Designing a minibinder for ribosomal protein bS20

A histidine in a loop stands out among the arginines and lysines of this mostly helical site on bS20, a protein of the bacterial small ribosomal subunit. The binder set against it was a helical miniprotein of 86 residues.

Target sequence: MANHKSALKRNRQSIVRRDRNRINRSKVKTVIKKIEAAMEVEDSVEKAQEALVAAIPVIERASVKGAFHKKTASRKVSRLTKKVNNFARSKESAA

Starting binder: SEDEFLENLKKNAKPIYDALKAGDYDLIYSILEEGIGMELTEEQKENLRQKMKAEGPKDEDKVEDVIEEVAYDVMEEAEEEAAAAQ

Predicted complex (target, then binder):
């Protein structure tokens, strides 16, 4: 009986944790999409840089909350930063 | 280990991207299953296929993103199943 109640509690906690993690990963997808839209649709270095600055704490908080491993968050930030920097560089050449 | 697979995701994404271009989903499943040390259910395979078709053809970075998302989903579902069985 105690093991059954403990198993039910652990199962509920696992479901809550999974849902929380999925929500936090979805927030990360949203902020990444904003960076991409700033480069692809708005074609604006300023907006891409603003979106990147806003996205970094969202990605880092998702890692702190357990939705990503720390190295995963670092890779996402590094990759996005490179994309925005390359975009900014390309716009300087076009100016 | 699972952690090692995720930490080296860029390296592991290349063969998966090549398999995607060849339409070889069975190979994609095998690479992921071997990497995380868990079998995928048919439901998980379908989810992987849908996400890979939607995002994966763009480039290897998108393949990385899909594999990461699915790996986290699979690991968390296994954790939930283990908790329910105890």
């Amino acid at each position: 009986m105690a093991n059954h109640k403990s198993a039910l509690k652990r199962n509920r906690q696992s479901i809550v944790r999974r849902d929380r993690n999925r929500i936090n990963r979805s927030k990360v997808k949203t902020v990444i999409k904003k960076i991409e839209a700033a480069m692809e649709v708005e074609d604006s270095v300023e907006k891409a840089q603003e979106a990147l600055v806003a996205a970094i704490p969202v990605i880092e908080r998702a890692s702190v909350k357990g939705a990503f491993h720390k190295k995963t968050a670092s890779r996402k930030v590094s990759r996005l930063t490179k994309k925005v920097n390359n975009f900014a560089r390309s716009k300087e050449s076009a100016a | 280990s699972e952690d090692e697979f995720l930490e080296n995701l860029k390296k592991n994404a290349k063969p998966i991207y090549d398999a995607l271009k060849a339409g070889d989903y069975d190979l994609i499943y095998s690479i992921l299953e071997e990497g995380i040390g868990m079998e995928l259910t048919e439901e998980q395979k379908e989810n992987l296929r849908q996400k890979m078709k939607a995002e994966g053809p763009k480039d290897e970075d998108k393949v990385e993103d899909v594999i990461e998302e699915v790996a986290y989903d699979v690991m968390e579902e296994a954790e939930e199943e283990a908790a329910a069985a105890q």

At the outset, the binder's helix 1 lay against that histidine, His69, and the target's Lys71 and Arg75. Binder helix 4 supplied most of the other contacts, presenting a long row of acidic side chains to the positively charged surface.

All structures were computed, as was every verdict on whether binding rose, fell or held steady; nothing was measured. Each trial mutated the best design so far, called the reference, and was compared with it. Mutations were carried forward only when predicted binding improved.

Trial 1. Glu7Asn and Glu68Val together were predicted to impair binding. In the starting binder, Glu7 on helix 1 rested against target Lys71, while Glu68 on helix 4 touched target Thr72 and formed salt bridges with Arg75 and Lys76. The variant could not be placed reliably on the target. Removing negative charge beside this basic patch was a plausible cause, although neither mutation was tested alone.

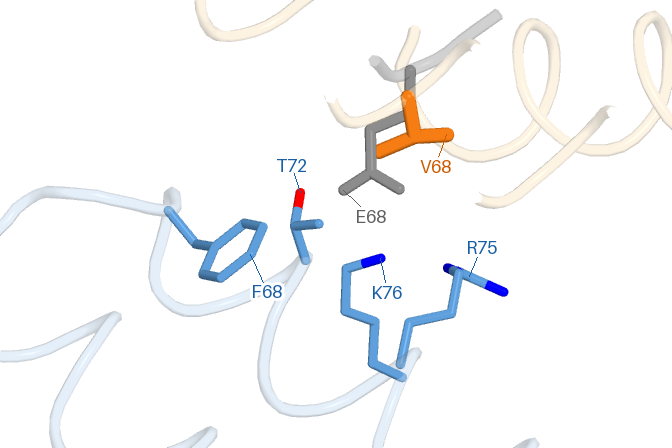
Binder mutation Glu68Val beside target Phe68, Thr72, Arg75 and Lys76, with the old side chain in gray, the new one in orange and target residues in blue. Only one of the repeated predictions is pictured each time, with dashes for its possible hydrogen bonds; only those that persist from model to model count as bonds in the text.

Trial 2. Asp73Glu, on helix 4, left predicted binding about the same. The aspartate had paired with target Arg22 and Arg25, whereas glutamate, one methylene longer, only grazed them. Keeping the negative charge may have preserved enough attraction to offset the looser fit. The starting design remained the reference.

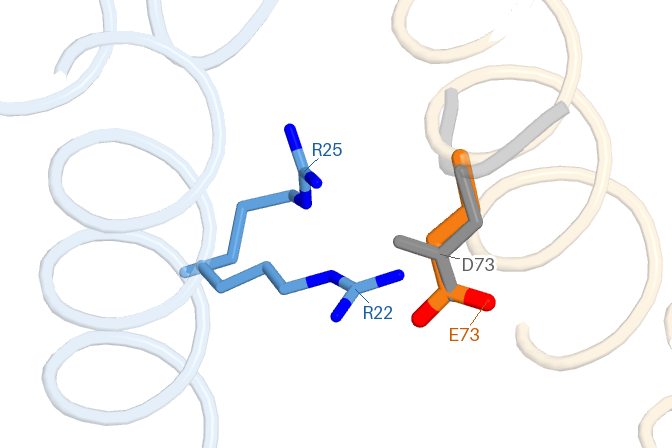
Asp73Glu on the binder, with target Arg22 and Arg25.

Trial 3. Ala84Asp was predicted to impair binding. The small alanine near the end of helix 4 had sat against target Asn11, and no dependable bound arrangement emerged for the variant. A larger, charged group may have been hard to accommodate there, even on so basic a target.

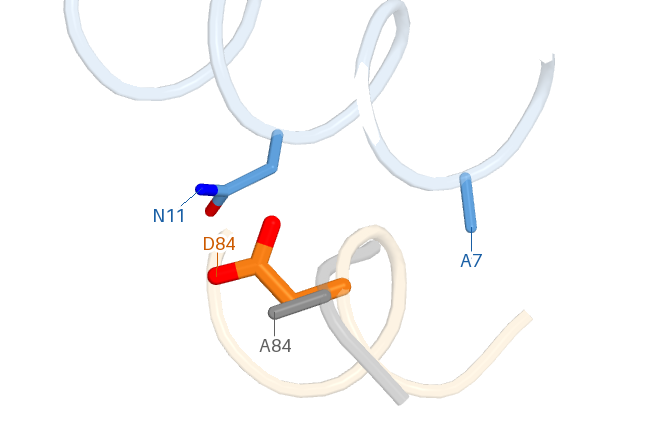
Ala84Asp near target Ala7 and Asn11, with the variant laid onto the earlier design's pose.

Trial 4. With Asp3Asn in helix 1, modelled binding was essentially unchanged. The aspartate had leaned on target His69, and its neutral counterpart only brushed His69 and Lys71. Binder Glu2 picked up a contact with the histidine, perhaps compensating. The mutation was not kept.

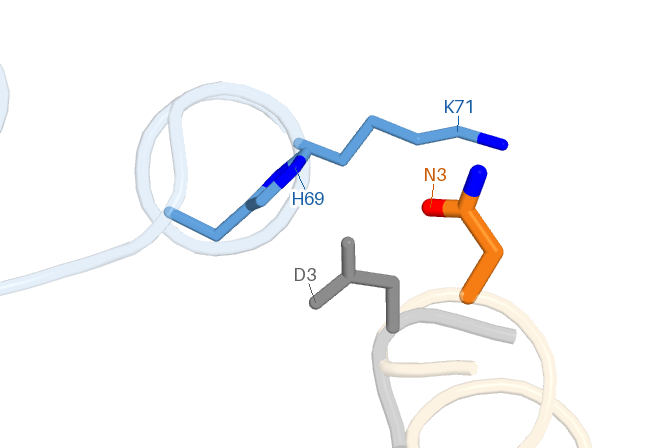
Asp3Asn alongside target His69 and Lys71.

Trial 5. Glu80Ile, on helix 4, was predicted to improve binding and gave a new reference. Glutamate had lain against target Ser14 and Ile15 and formed a salt bridge with Arg18. Isoleucine nestled against the same residues, and its backbone hydrogen-bonded to target Asn11. Binder Glu77 took over the pairing with Arg18 and binder Asp61 gained one with target Lys83, though binder Asp73 lost its bridge to target Arg25. A nonpolar side chain probably suited the surface formed by Ile15 and the hydrocarbon stem of Arg18.

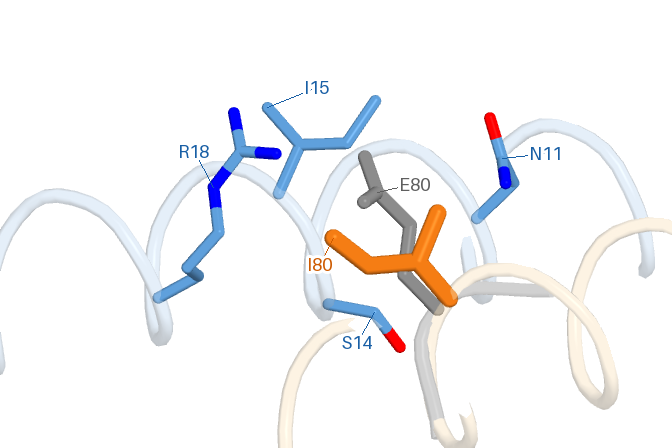
Glu80Ile among target Asn11, Ser14, Ile15 and Arg18.

Trial 6. Glu76Ile, one helical turn away, impaired predicted binding. The glutamate had touched target Arg18, hydrogen-bonded to Asn21 and paired with Arg25. Isoleucine lay against target Ser14 and Arg18 but could make neither polar interaction, and binder Asp61 also lost its bridge to target Lys83. Nonpolar contact apparently could not replace what the carboxylate had provided here.

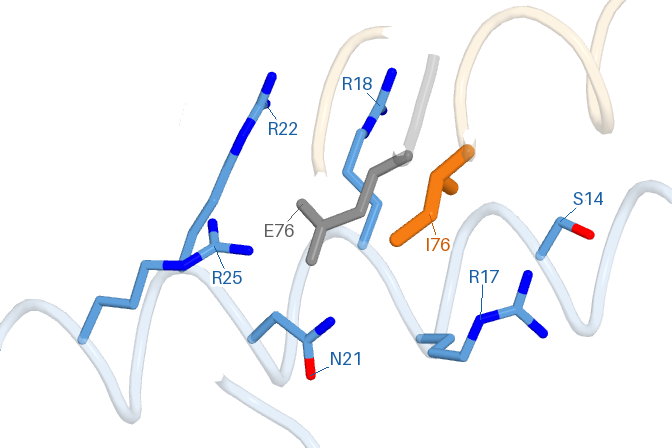
Glu76Ile with target Ser14, Arg17, Arg18, Asn21, Arg22 and Arg25.

Trial 7. Ile80Leu was predicted to impair binding. Leucine still met target Ser14, Ile15 and Arg18, but the backbone hydrogen bond to Asn11 disappeared. The two side chains are isomers, so shape was the likely issue: isoleucine branches closer to the backbone and may have seated the helix more snugly.

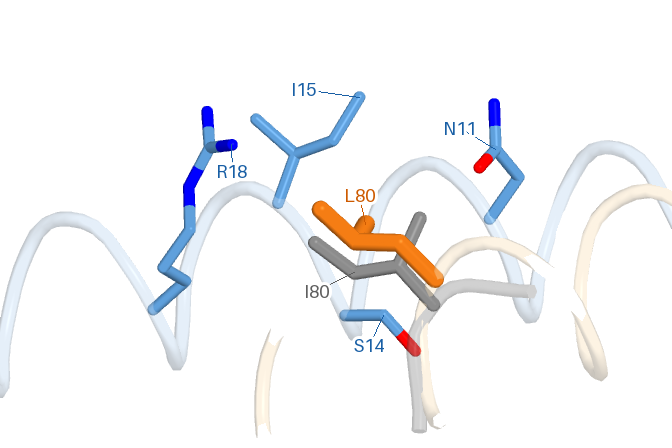
Ile80Leu facing target Asn11, Ser14, Ile15 and Arg18.

Trial 8. Combining Asp3Glu with Ile80Glu impaired computed binding. Binder Asp3 had touched and hydrogen-bonded to target His69, while the longer glutamate found no lasting partner. At binder position 80, glutamate recovered its salt bridge with target Arg18 but gave up the contacts with Asn11 and Ser14. Undoing the mutation from trial 5 could have been enough to explain the result, leaving the effect of Asp3Glu uncertain.

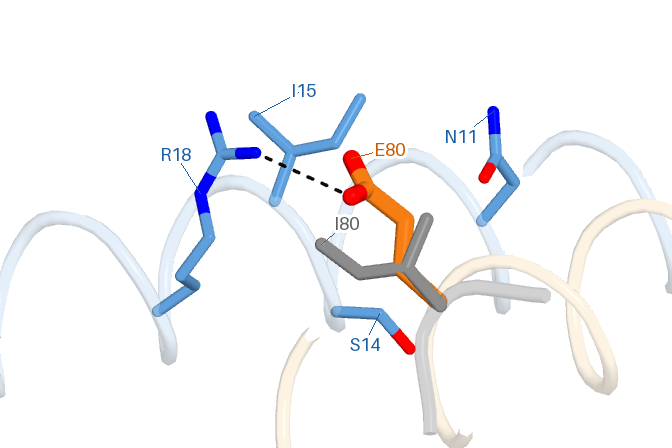
Ile80Glu beside target Asn11, Ser14, Ile15 and Arg18.

Trial 9. Ala83Tyr, near the end of helix 4, was predicted to improve binding and joined Ile80 in the reference. Both alanine and tyrosine rested on target Arg10 and Asn11, but the aromatic ring presumably covered them more fully. Binder Glu79 also reached target Ser14, and binder Asp73 regained its bridge to target Arg25, while helix 1 lost some contact with target His69 and Lys71.

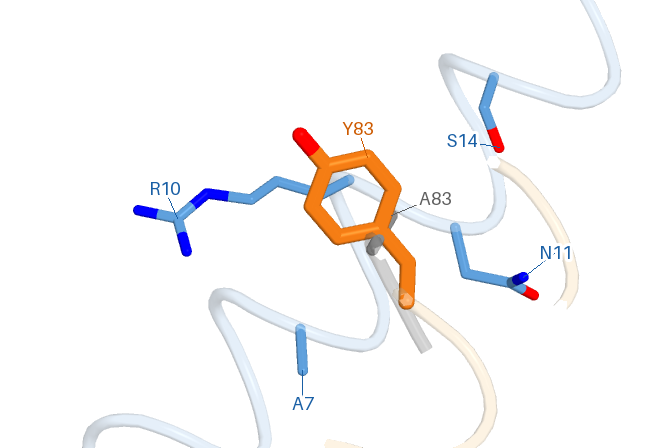
Ala83Tyr next to target Ala7, Arg10, Asn11 and Ser14.

Trial 10. The helix 4 pair Asp73Gln and Ala84Asn was predicted to impair binding. Neutral Gln73 only skimmed target Arg22, where aspartate had formed salt bridges with Arg22 and Arg25. Binder Asn84 turned a faint contact with target Asn11 into a hydrogen bond. The lost charge pairing may have outweighed that gain, but the two effects were not separated.

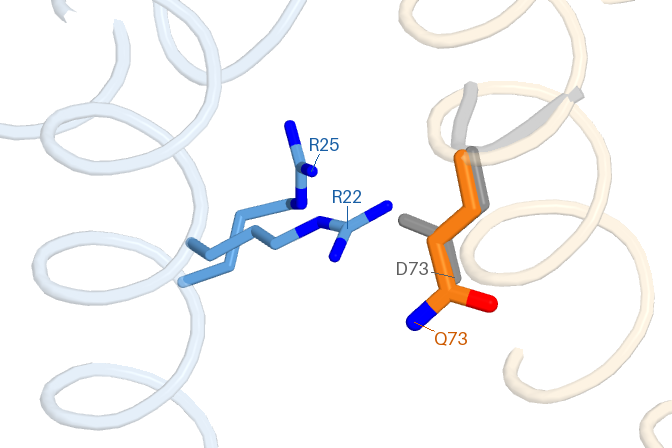
Asp73Gln opposite target Arg22 and Arg25.

Trial 11. Ile80Leu, now in the binder carrying Tyr83, sharply impaired predicted binding. Leucine again kept the contacts with target Ser14, Ile15 and Arg18 and lost the backbone hydrogen bond to Asn11. This reinforced the preference for isoleucine, although the contacts did not explain why the penalty was larger.

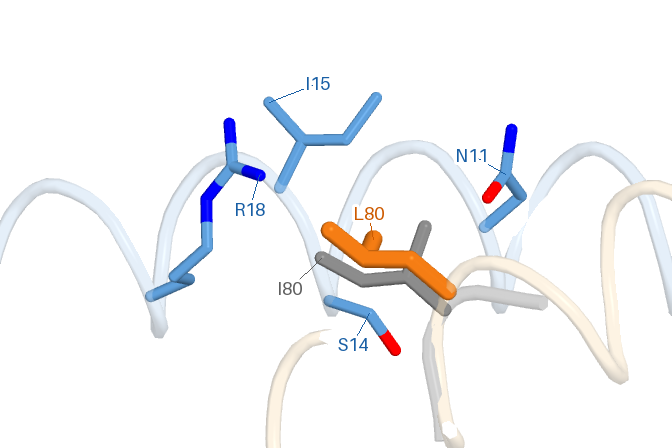
Ile80Leu with target Asn11, Ser14, Ile15 and Arg18 around it.

Trial 12. Leu6Ser and Met38Ile together were predicted to improve binding greatly, and both entered the reference. On helix 1, Leu6 had rested on target His69. The smaller serine instead lay against target Lys71 and hydrogen-bonded to both the backbone and the side chain of Thr72. Binder Phe5 took up contact with His69. Binder Lys10 came against target Arg75 despite their like charges, and binder Glu68 lost its bridge to that arginine. Position 38, in a binder loop, had no persistent target contact before or after. The serine offered the more visible explanation, but a contribution from Ile38 could not be excluded.

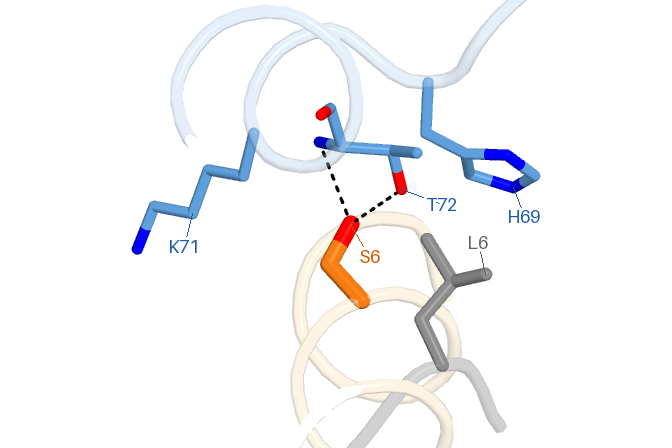
Leu6Ser near target His69, Lys71 and Thr72.

Trial 13. Asp61Lys with Tyr72Glu severely impaired modelled binding. On helix 4, Asp61 had paired with target Arg79 and Lys83, while Tyr72 had fitted against target Arg25, Phe68 and His69 and hydrogen-bonded to the histidine. The variant yielded no trustworthy complex. Either reversing a charge beside basic residues or removing the aromatic ring could have been responsible.

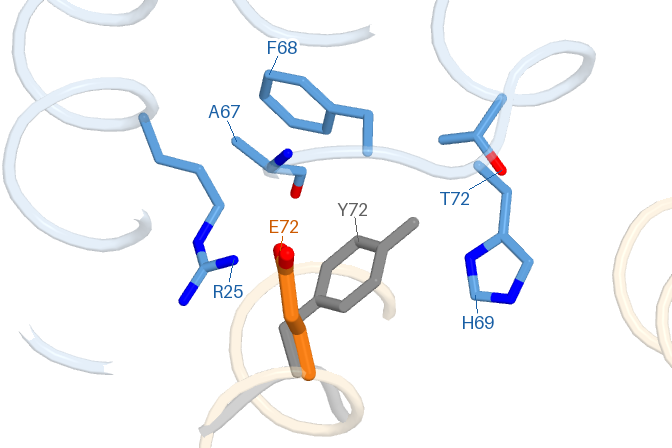
Tyr72Glu with target Arg25, Ala67, Phe68, His69 and Thr72, the variant superimposed on the earlier design's pose.

Trial 14. Tyr72Phe was predicted to impair binding strongly. Phenylalanine, which lacks only the tyrosine hydroxyl, still touched target Arg25 and His69, but lost contact with Phe68 and the hydrogen bonds to the backbone and side chain of His69. Binder Phe5 and Ser6 lost contacts too, suggesting that the hydroxyl helped hold the target loop in place against both binder helices.

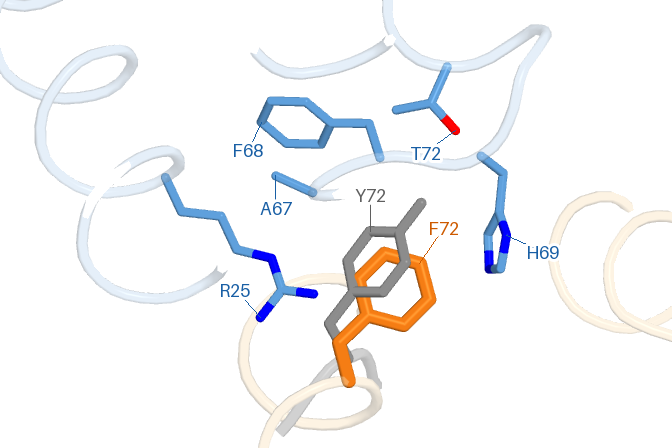
Tyr72Phe amid target Arg25, Ala67, Phe68, His69 and Thr72.

Trial 15. Ser6Gln brought a large drop in predicted binding. Glutamine still touched target Lys71 and hydrogen-bonded to Thr72, and it also reached Arg75, but the bond to the Thr72 backbone was gone. Farther away, binder Lys58 lost its salt bridge with target Glu40. Polarity alone seemed insufficient at position 6, where a short side chain may have allowed a closer approach to the target backbone.

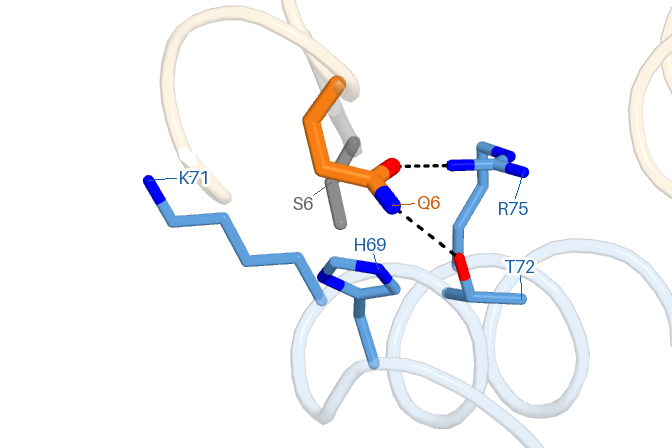
Ser6Gln beside target His69, Lys71, Thr72 and Arg75.

Trial 16. Asp61Thr was predicted to impair binding by a wide margin. The aspartate had formed salt bridges with target Arg79 and Lys83, along with a backbone hydrogen bond to Arg79, whereas neutral threonine hardly reached either residue. Binder Ser6 also lost its hydrogen bonds to target Thr72. The charge probably secured this end of helix 4, with consequences elsewhere in the interface.

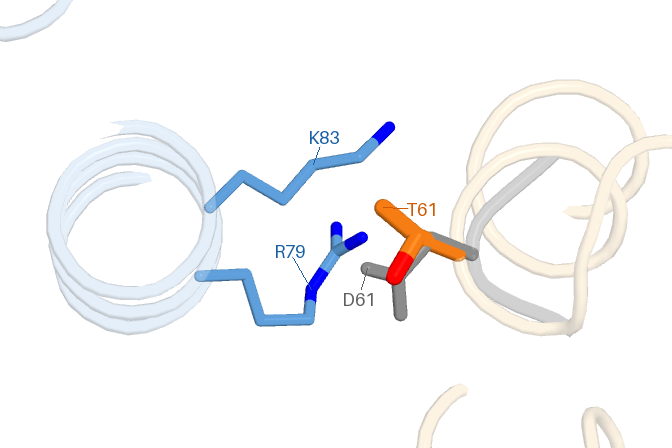
Asp61Thr facing target Arg79 and Lys83.

The best design overall came from trial 12 and carried Leu6Ser, Met38Ile, Glu80Ile and Ala83Tyr. It was predicted to bind far better than the starting design, and its interface was modelled with confidence.

Final binder: SEDEFSENLKKNAKPIYDALKAGDYDLIYSILEEGIGIELTEEQKENLRQKMKAEGPKDEDKVEDVIEEVAYDVMEEAEIEAYAAQ

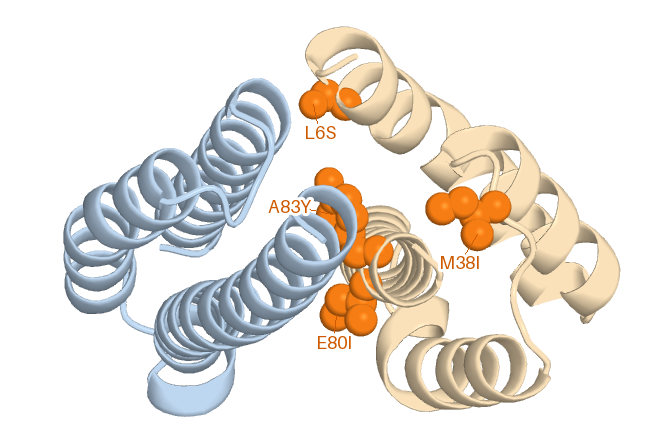
The whole final complex, with the target in pale blue, the binder in pale orange and the side chains that differ from the start as orange spheres.

Against bS20, the predictions favored a long acidic helix with its charges placed beside particular partners. The clearest cases were binder Asp61, facing target Arg79 and Lys83, and binder Glu76, facing target Asn21 and Arg25. The binder's Glu64, Asp65, Glu68, Glu69, Asp73, Glu77 and Glu79 extended that pairing in the final model, while its Lys58 and Lys62 met the target's acidic Glu40 and Glu36.

Elsewhere, the predictions favored specific shapes and hydrogen bonds. Around target His69 and Thr72, that meant a tyrosine with its hydroxyl at binder position 72 and a small serine at position 6, which was only tested alongside Ile38. Along the target helix from Arg10 to Arg18, it meant isoleucine at binder position 80 and tyrosine at 83. The binder changes to avoid, by these predictions, were removing the acid at 61 or 76, phenylalanine at 72, glutamine at 6, leucine or glutamate at 80, and aspartate in place of the small alanine at 84.